# An antibody interface with ribosomal RNA large subunit methyltransferase I

The target sequence, from a Bacteroidota ribosomal RNA large subunit methyltransferase I and possibly a single domain of it: MAYSSIILKKGKQEPLLRKHPWIFSGAIHHHEGEVNVGDIVAVYSFDRQLMGYGLFEEGSLAVKMISFETSPDEEDF

The starting antibody Fv, with each chain numbered sequentially: VH: QVQLQESGPGLVAPSQSLSITCTVSGFPLTKYEVNWVRQPPGKGLEWLGMILTERNINYNSALKSRLSISKDNSKSQVFLKMNSLHTDDTARYYCARMFSDGLLYWGQGTTVTVSS VL: DIVLTQSPASLSASVGETVTITCRASGNIKKFLAWYQQKQGKSPQLLVYYADELADGVPSRFSGSGSGTQYSLKINSLQPDDFGSYYCQHSRNPPRTFGGGTKLEIK

A model of the two together, with the target as the first chain:
């Protein structure tokens, strides 16, 4: 099952490297696929490094990370 | 330094299967998707598919019944298999890696000829 | 699947001219469009991503533009090294289809 993707602005992956769980809407460059509130999304750095997966929310706290694993089992969600 | 290199069989008979290996270096295969693209002689580019994880694989809609993409993260290798070959499958086959929403890093490609 | 229609299929122009290549999508691709240059016998090279952002090392005489279903690649002050084939590709969602290509001949 493929997830829609969020691509971050250059450098905005740094908090995620430290496992900080929040992505502000201002850190997002663009998204691939349709993204709706409550969707699980794959989160990528600008260089397309997979940072993990999160729940998409509207507002200033746009994504809450739920996994920093690169190959999560869907059962874990 | 990001590098990708394709290795394939060269010549394959019609109705047989094609297997191509993409060997990558300079990035972890666990965190980056790899795309496959082919180009028949004198023709344009055709996207074949991509793999991010073994549960996140997408294929060209017209070819999906004949395609299989897999990988071995520990060997830094991505595999493309195509069944039921026809002479129209003669092409240069590339693997490539994304940057933002474009394919920035490409291998040199490997030519596969399907002929009796 | 989203189909990309490139035009023209081939184009001849003189050094120093400005040329424009277009790419029309069958559905809204929201600027998820890339442009590639391919010289004879070589792998494609990324020129533009996200419709209008230049890849590193690409000369500023190249520029991309567009939104929705209509996109363009413009080459100002054409140089001899600019001949070759040009392709657009979308990444709105898989499949990431390519346009049919444009062959640019300098003369």
């Amino acid at each position: 099952m493929a997830y829609s993707s969020i691509i971050l602005k250059k450098g905005k992956q740094e908090p995620l490297l430290r496992k900080h769980p929040w992505i502000f809407s201002g850190a997002i460059h663009h998204h691939e696929g349709e993204v709706n509130v409550g969707d699980i999304v794959a989160v990528y750095s600008f260089d397309r490094q997979l940072m993990g997966y999160g729940l998409f929310e509207e507002g200033s706290l746009a994504v809450k990370m739920i996994s920093f694993e690169t190959s999560p089992d869907e059962e874990d969600f | 330094q990001v590098q990708l290199q394709e290795s394939g069989p060269g010549l394959v008979a019609p109705s047989q299967s094609l297997s191509i290996t993409c060997t990558v270096s300079g990035f972890p295969l666990t965190k980056y998707e790899v795309n496959w693209v082919r180009q028949p002689p004198g023709k344009g580019l055709e996207w074949l598919g991509m793999i991010l994880t073994e549960r996140n694989i997408n294929y060209n809609s017209a070819l999906k019944s004949r395609l299989s993409i897999s990988k071995d993260n520990s060997k830094s290798q991505v595999f493309l298999k195509m069944n039921s070959l026809h002479t129209d499958d003669t092409a240069r086959y590339y693997c490539a890696r994304m940057f933002s929403d474009g394919l920035l890093y490409w291998g040199q490609g490997t030519t596969v000829t399907v002929s009796s | 699947d989203i189909v990309l229609t490139q035009s023209p299929a081939s184009l001849s122009a003189s050094v120093g001219e400005t040329v424009t290549i277009t790419c029309r999508a069958s559905g809204n691709i929201k600027k998820f469009l890339a442009w590639y240059q391919q010289k004879q016998g070589k792998s494609p090279q990324l020129l533009v991503y996200y419709a209008d952002e230049l890849a590193d090392g690409v000369p500023s005489r190249f520029s991309g533009s567009g939104s929705g279903t209509q996109y363009s690649l413009k080459i100002n002050s054409l140089q001899p090294d600019d001949f070759g084939s040009y392709y657009c590709q979308h990444s709105r969602n898989p499949p990431r289809t390519f346009g049919g290509g444009t062959k640019l001949e300098i003369k």

The site combined loops and strands. The heavy chain faced the target loop from Phe46 to Leu50, the target's N-terminus and its Thr70 to Asp73 segment. The light chain mainly faced target His29 to Glu34, where three histidines lie near two glutamates. All structures and binding effects here are computed estimates that experiments would have to confirm.

Each mutant was compared with the baseline, the highest-ranked design up to that point.

## Heavy CDR-H2 and CDR-H3

The first mutant, heavy N56D, ranked higher and became the baseline. Both Asn and Asp lay against target Ala2, so the contacts did not explain the gain. The negative charge may have suited the nearby N-terminus of the target.

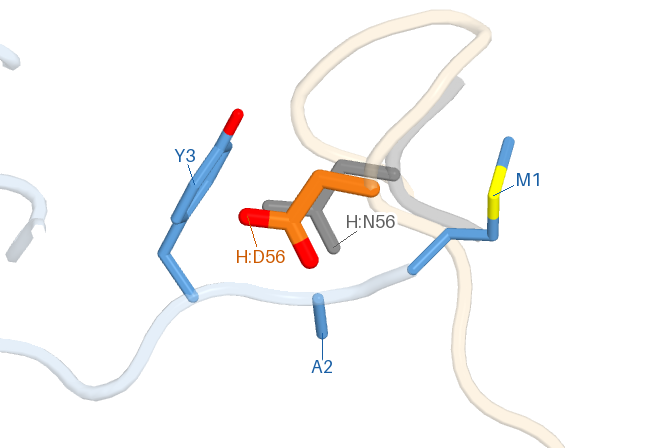
Heavy N56D beside target Met1, Ala2 and Tyr3, with the old side chain gray, the new one orange and target residues blue. In every panel, a dashed line is a polar contact in that particular model; a bond that most other predictions lack is treated as absent in the text.

Heavy I57K with heavy F99Y had a positive predicted effect, and both were kept. Neither Ile57 nor Lys57 made lasting contact with the target. Tyr99 rested against target Phe46 and Asp47, as Phe had, while adding a hydroxyl near that acid. The unchanged contacts could not show which edit helped.

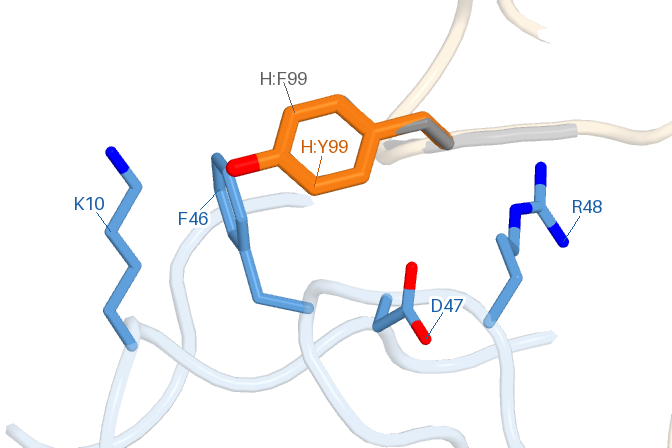
Heavy F99Y with target Lys10, Phe46, Asp47 and Arg48.

## Light CDR-L3 and the heavy loops

A mutant combining heavy L52F and Y105F with light R92P and N93Q ranked lower and was dropped. Heavy Phe52 moved from target Tyr44 to Leu50 and Pro72, and heavy Thr53 gained a hydrogen bond to target Asp73. Heavy 105 and light 93 lost their marginal contacts.

Light Pro92, which lacks a backbone NH, lay against target Glu32 without Arg's hydrogen bonds to Gly33. Light Arg96 also lost its salt bridge to target Glu32. These polar losses may have mattered, but no single edit could be blamed.

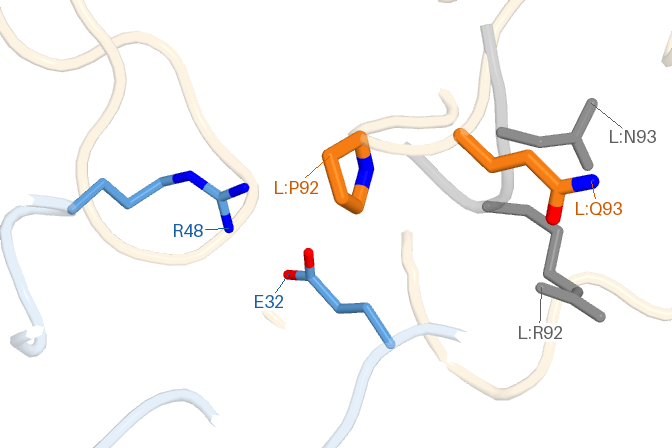
Light R92P and N93Q with target Glu32 and Arg48, the old binder overlaid on the new pose.

Predicted binding was stronger with heavy L52I and T53S plus light N93I and P94Y, and all four entered the baseline. Heavy Ile52 exchanged target Tyr44 for Leu50, a natural hydrophobic partner, while heavy Ser53 only grazed the target. Light Ile93 settled against target Gly33, which Asn had merely brushed, and light Tyr94 reached target Glu32, where Pro had made no lasting contact.

Heavy Asp56 also gained hydrogen bonds to target Tyr53 and the Tyr3 backbone, although light Glu53 lost one to target His29. The benefit belonged to the set and plausibly came from a closer fit in both regions.

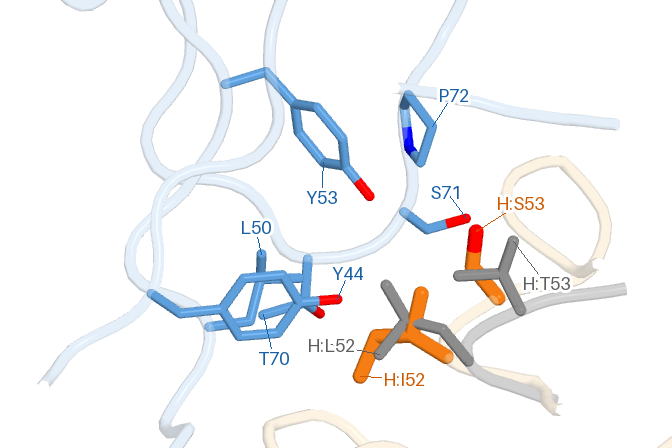
Heavy L52I and T53S among target Tyr44, Leu50, Tyr53, Thr70, Ser71 and Pro72.

Light R92E was predicted to be damaging and was rejected. Glu kept the bond between its backbone and that of target Gly33, but lost Arg's other hydrogen bond there and the salt bridge to target Glu34. Light Tyr94 also slipped off target Glu32. Placing an acid near two glutamates probably introduced repulsion.

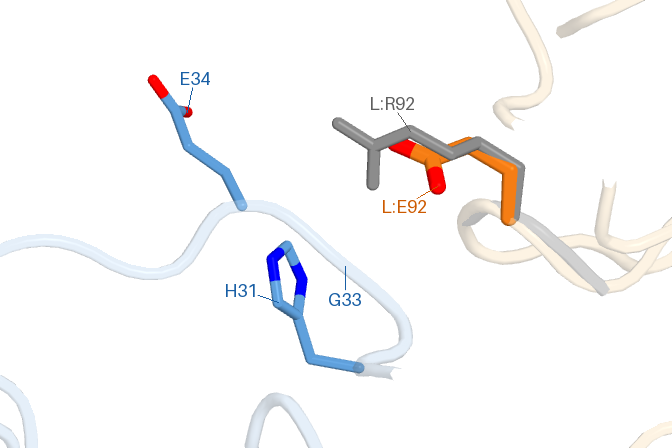
Light R92E beside target His31, Gly33 and Glu34.

## Around the heavy-chain contacts

With heavy R97Q, the modelled interaction got weaker, so Arg stayed. Arg97 had only skimmed target Asp47 in the baseline, and Gln made no lasting contact. Arg had formed a salt bridge with that aspartate in the starting design, however, so its charge may have helped even at a distance.

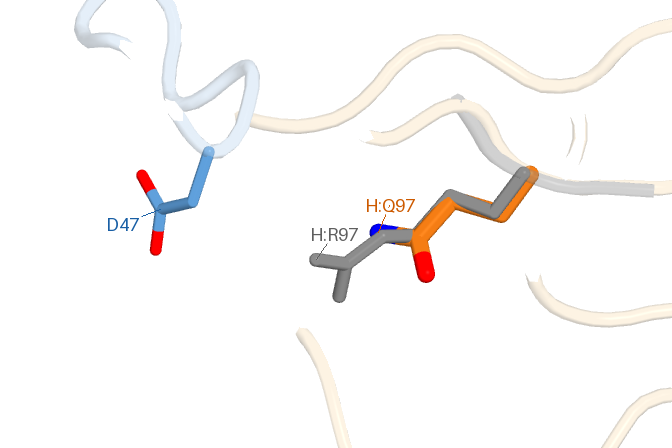
Heavy R97Q near target Asp47.

Heavy N58G was predicted to be tolerated but offered no gain and was not kept. Asn and Gly both just brushed target Ala2, suggesting that this side chain contributed little.

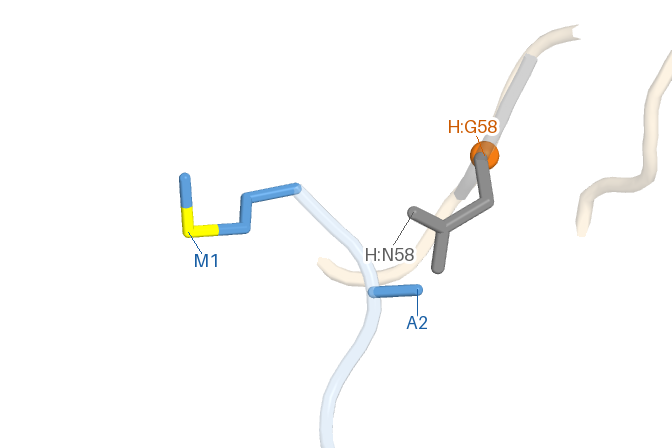
Heavy N58G near target Met1 and Ala2.

The ranking stayed about level with heavy P28S, leaving the baseline unchanged. Neither residue held a contact with the target. Heavy Tyr32 gained a hydrogen bond to target Asp47, without evident benefit.

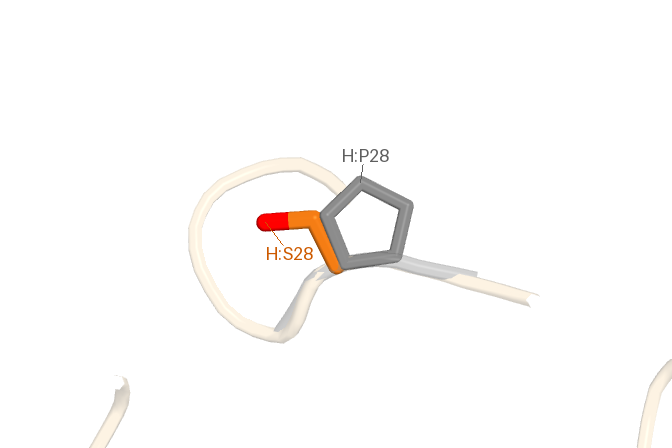
Heavy P28S, with no target residue close enough to draw.

## The target's Phe46 loop

For heavy Y32W, the predicted effect was neutral, and Tyr was retained. Tyr had lain along target Asp47, Arg48 and Gln49. Trp still covered the latter two and hydrogen-bonded to the Asp47 backbone, so either aromatic ring seemed able to cover this loop.

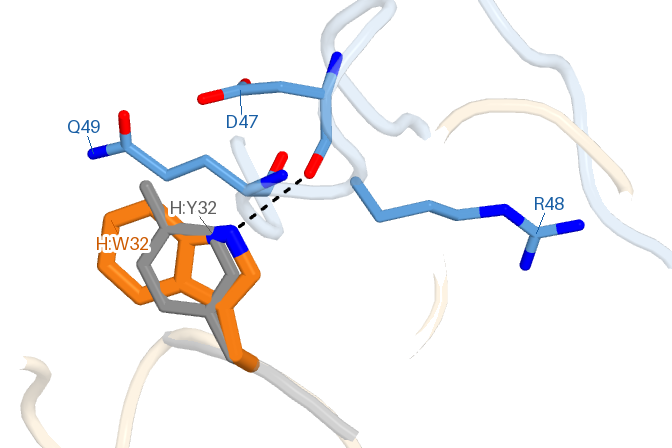
Heavy Y32W against target Asp47, Arg48 and Gln49.

Heavy Y99H left predicted binding about the same and was not adopted. His preserved the contacts with target Phe46 and Asp47 and added a hydrogen bond to Asp47, while heavy Arg97 regained its salt bridge there. Exposed polar bonds compete with water, which may explain why they added little.

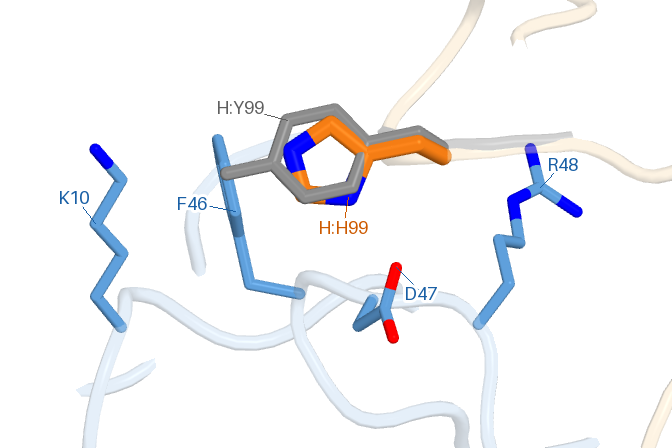
Heavy Y99H with target Lys10, Phe46, Asp47 and Arg48.

The heavy S100Y mutant ranked lower and was discarded. Tyr kept Ser's backbone bonds to target Phe46 and Arg48, reached His29 and His30, and hydrogen-bonded to the Lys10 backbone. Light Glu53 regained its bond to target His29.

Elsewhere, light Tyr49 left target Phe46, heavy Asp56 lost its bond to target Tyr53, and heavy Lys57 lost a backbone bond it had by then formed with target Met1. The large ring may have won local contacts by shifting the rest of the interface.

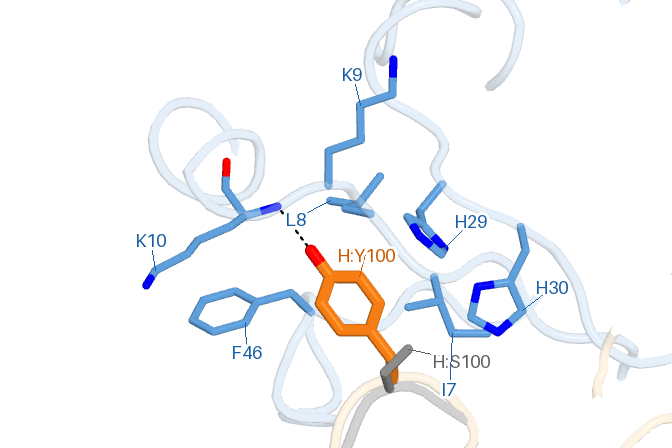
Heavy S100Y among target Ile7, Leu8, Lys9, Lys10, His29, His30 and Phe46.

## The histidine strand and its neighbours

Heavy D101N together with light R92E made predicted binding much weaker, and neither was kept. Heavy Asp101 had rested against target His30, whereas Asn only grazed His30 and Glu32. Light Glu92 repeated its earlier losses, including light Tyr94's contact with target Glu32. Since the drop exceeded that of R92E alone, heavy Asp101 probably mattered too, perhaps because its charge suited the histidine.

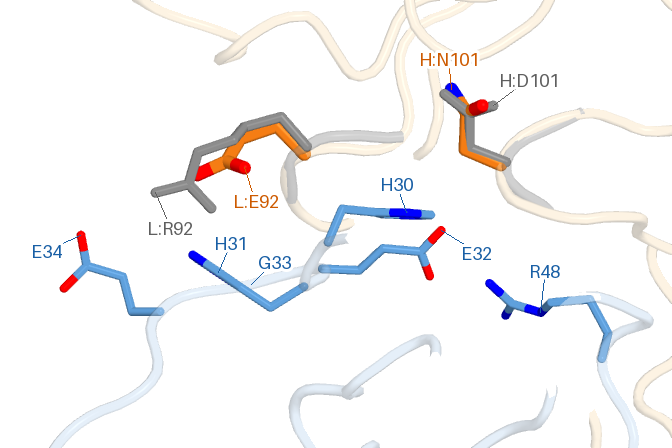
Light R92E and heavy D101N with target His30, His31, Glu32, Gly33, Glu34 and Arg48.

Light F32A was predicted to be advantageous and joined the baseline. Phe had leaned against target His30 and His31, while Ala made no lasting contact. Light Arg92 gained a hydrogen bond to the target His31 backbone and gave up its salt bridge to Glu34. Removing the ring may have given Arg room to reach the strand. Its value therefore seemed to extend beyond that one salt bridge.

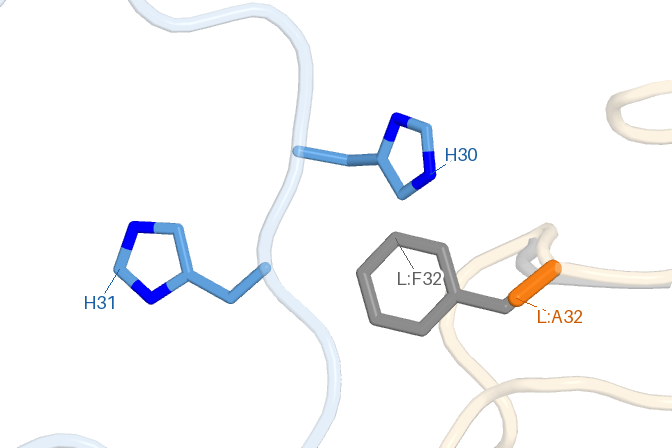
Light F32A beside target His30 and His31.

## CDR-H3, CDR-L3 and CDR-H1

Pairing heavy S100I with light Y94L was predicted to be tolerated, with no gain to carry forward. Heavy Ile100 preserved Ser's contact with target Phe46 and its backbone bonds to Phe46 and Arg48. Light Leu94 only brushed target Ala2 and Glu32, which Tyr had covered, and heavy Asn58 lost contact with Ala2. Heavy 100 seemed to accept moderate bulk, although the two edits could have offset each other.

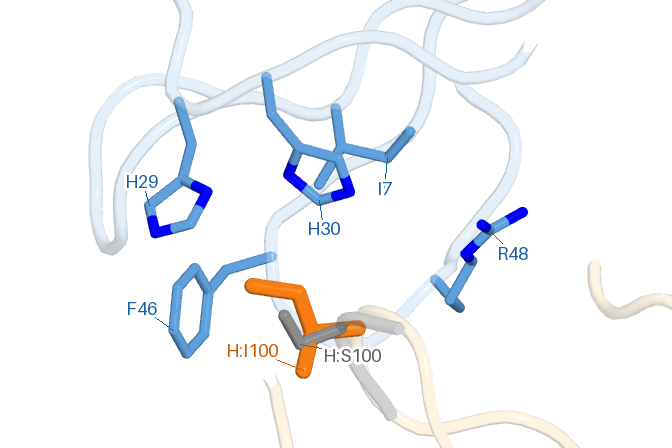
Heavy S100I with target Ile7, His29, His30, Phe46 and Arg48.

The predicted effect of heavy K31N with heavy Y32E was strongly negative, and the baseline stood. Asn31 kept the backbone bond to target Leu50 and the contact with Thr70, but lay against Leu50 instead of Gln49. Glu32 of the heavy chain hydrogen-bonded to target Gln49 yet no longer covered Arg48.

Heavy Arg55, heavy Asn58 and light Ile93 also lost contacts. Removing a positive charge and replacing a ring with an acid near target Asp47 could both have hurt, but the edits were not separated.

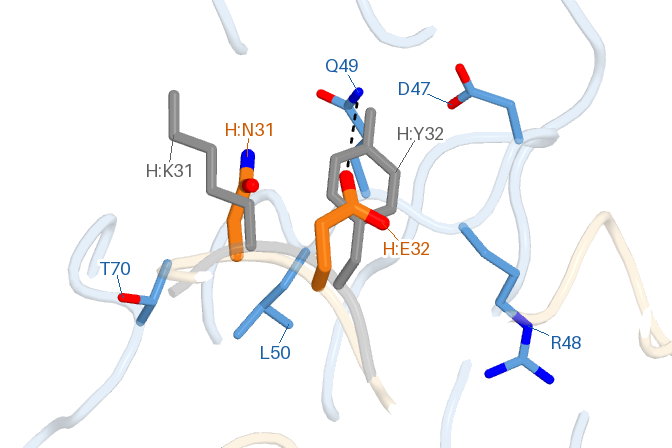
Heavy K31N and Y32E with target Asp47, Arg48, Gln49, Leu50 and Thr70.

## What this target wants from a binder

The best design came from the light F32A mutant and ranked far higher than the start, with a confidently predicted interface. It carried heavy L52I, T53S, N56D, I57K and F99Y, and light F32A, N93I and P94Y.

Its sequence was: VH: QVQLQESGPGLVAPSQSLSITCTVSGFPLTKYEVNWVRQPPGKGLEWLGMIISERDKNYNSALKSRLSISKDNSKSQVFLKMNSLHTDDTARYYCARMYSDGLLYWGQGTTVTVSS VL: DIVLTQSPASLSASVGETVTITCRASGNIKKALAWYQQKQGKSPQLLVYYADELADGVPSRFSGSGSGTQYSLKINSLQPDDFGSYYCQHSRIYPRTFGGGTKLEIK

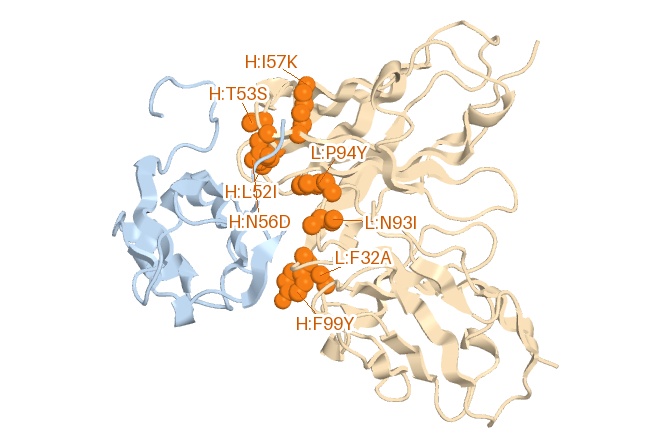
The final complex, with the target pale blue, the binder pale orange and side chains that differ from the start as orange spheres.

Around target Phe46 to Leu50, the predictions favored aromatic rings at heavy 32 and 99, Arg at heavy 97 and a small or moderate side chain at heavy 100. Backbone bonds from heavy 31 and 100 anchored this loop, and heavy Glu33, never varied, paired with target Arg48. Near the target's N-terminus, Asp was preferred to Asn at heavy 56.

Along target His29 to Glu34, the models favored Arg at light 92, a small residue at light 32 and probably Asp at heavy 101, while light Arg96 paired with target Glu32. Heavy Ile52, light Ile93 and light Tyr94 added packing, though they were supported only as part of a group.

The predictions argued against an acid at light 92, loss of charge at heavy 97, a bulky Tyr at heavy 100, and heavy K31N combined with Y32E.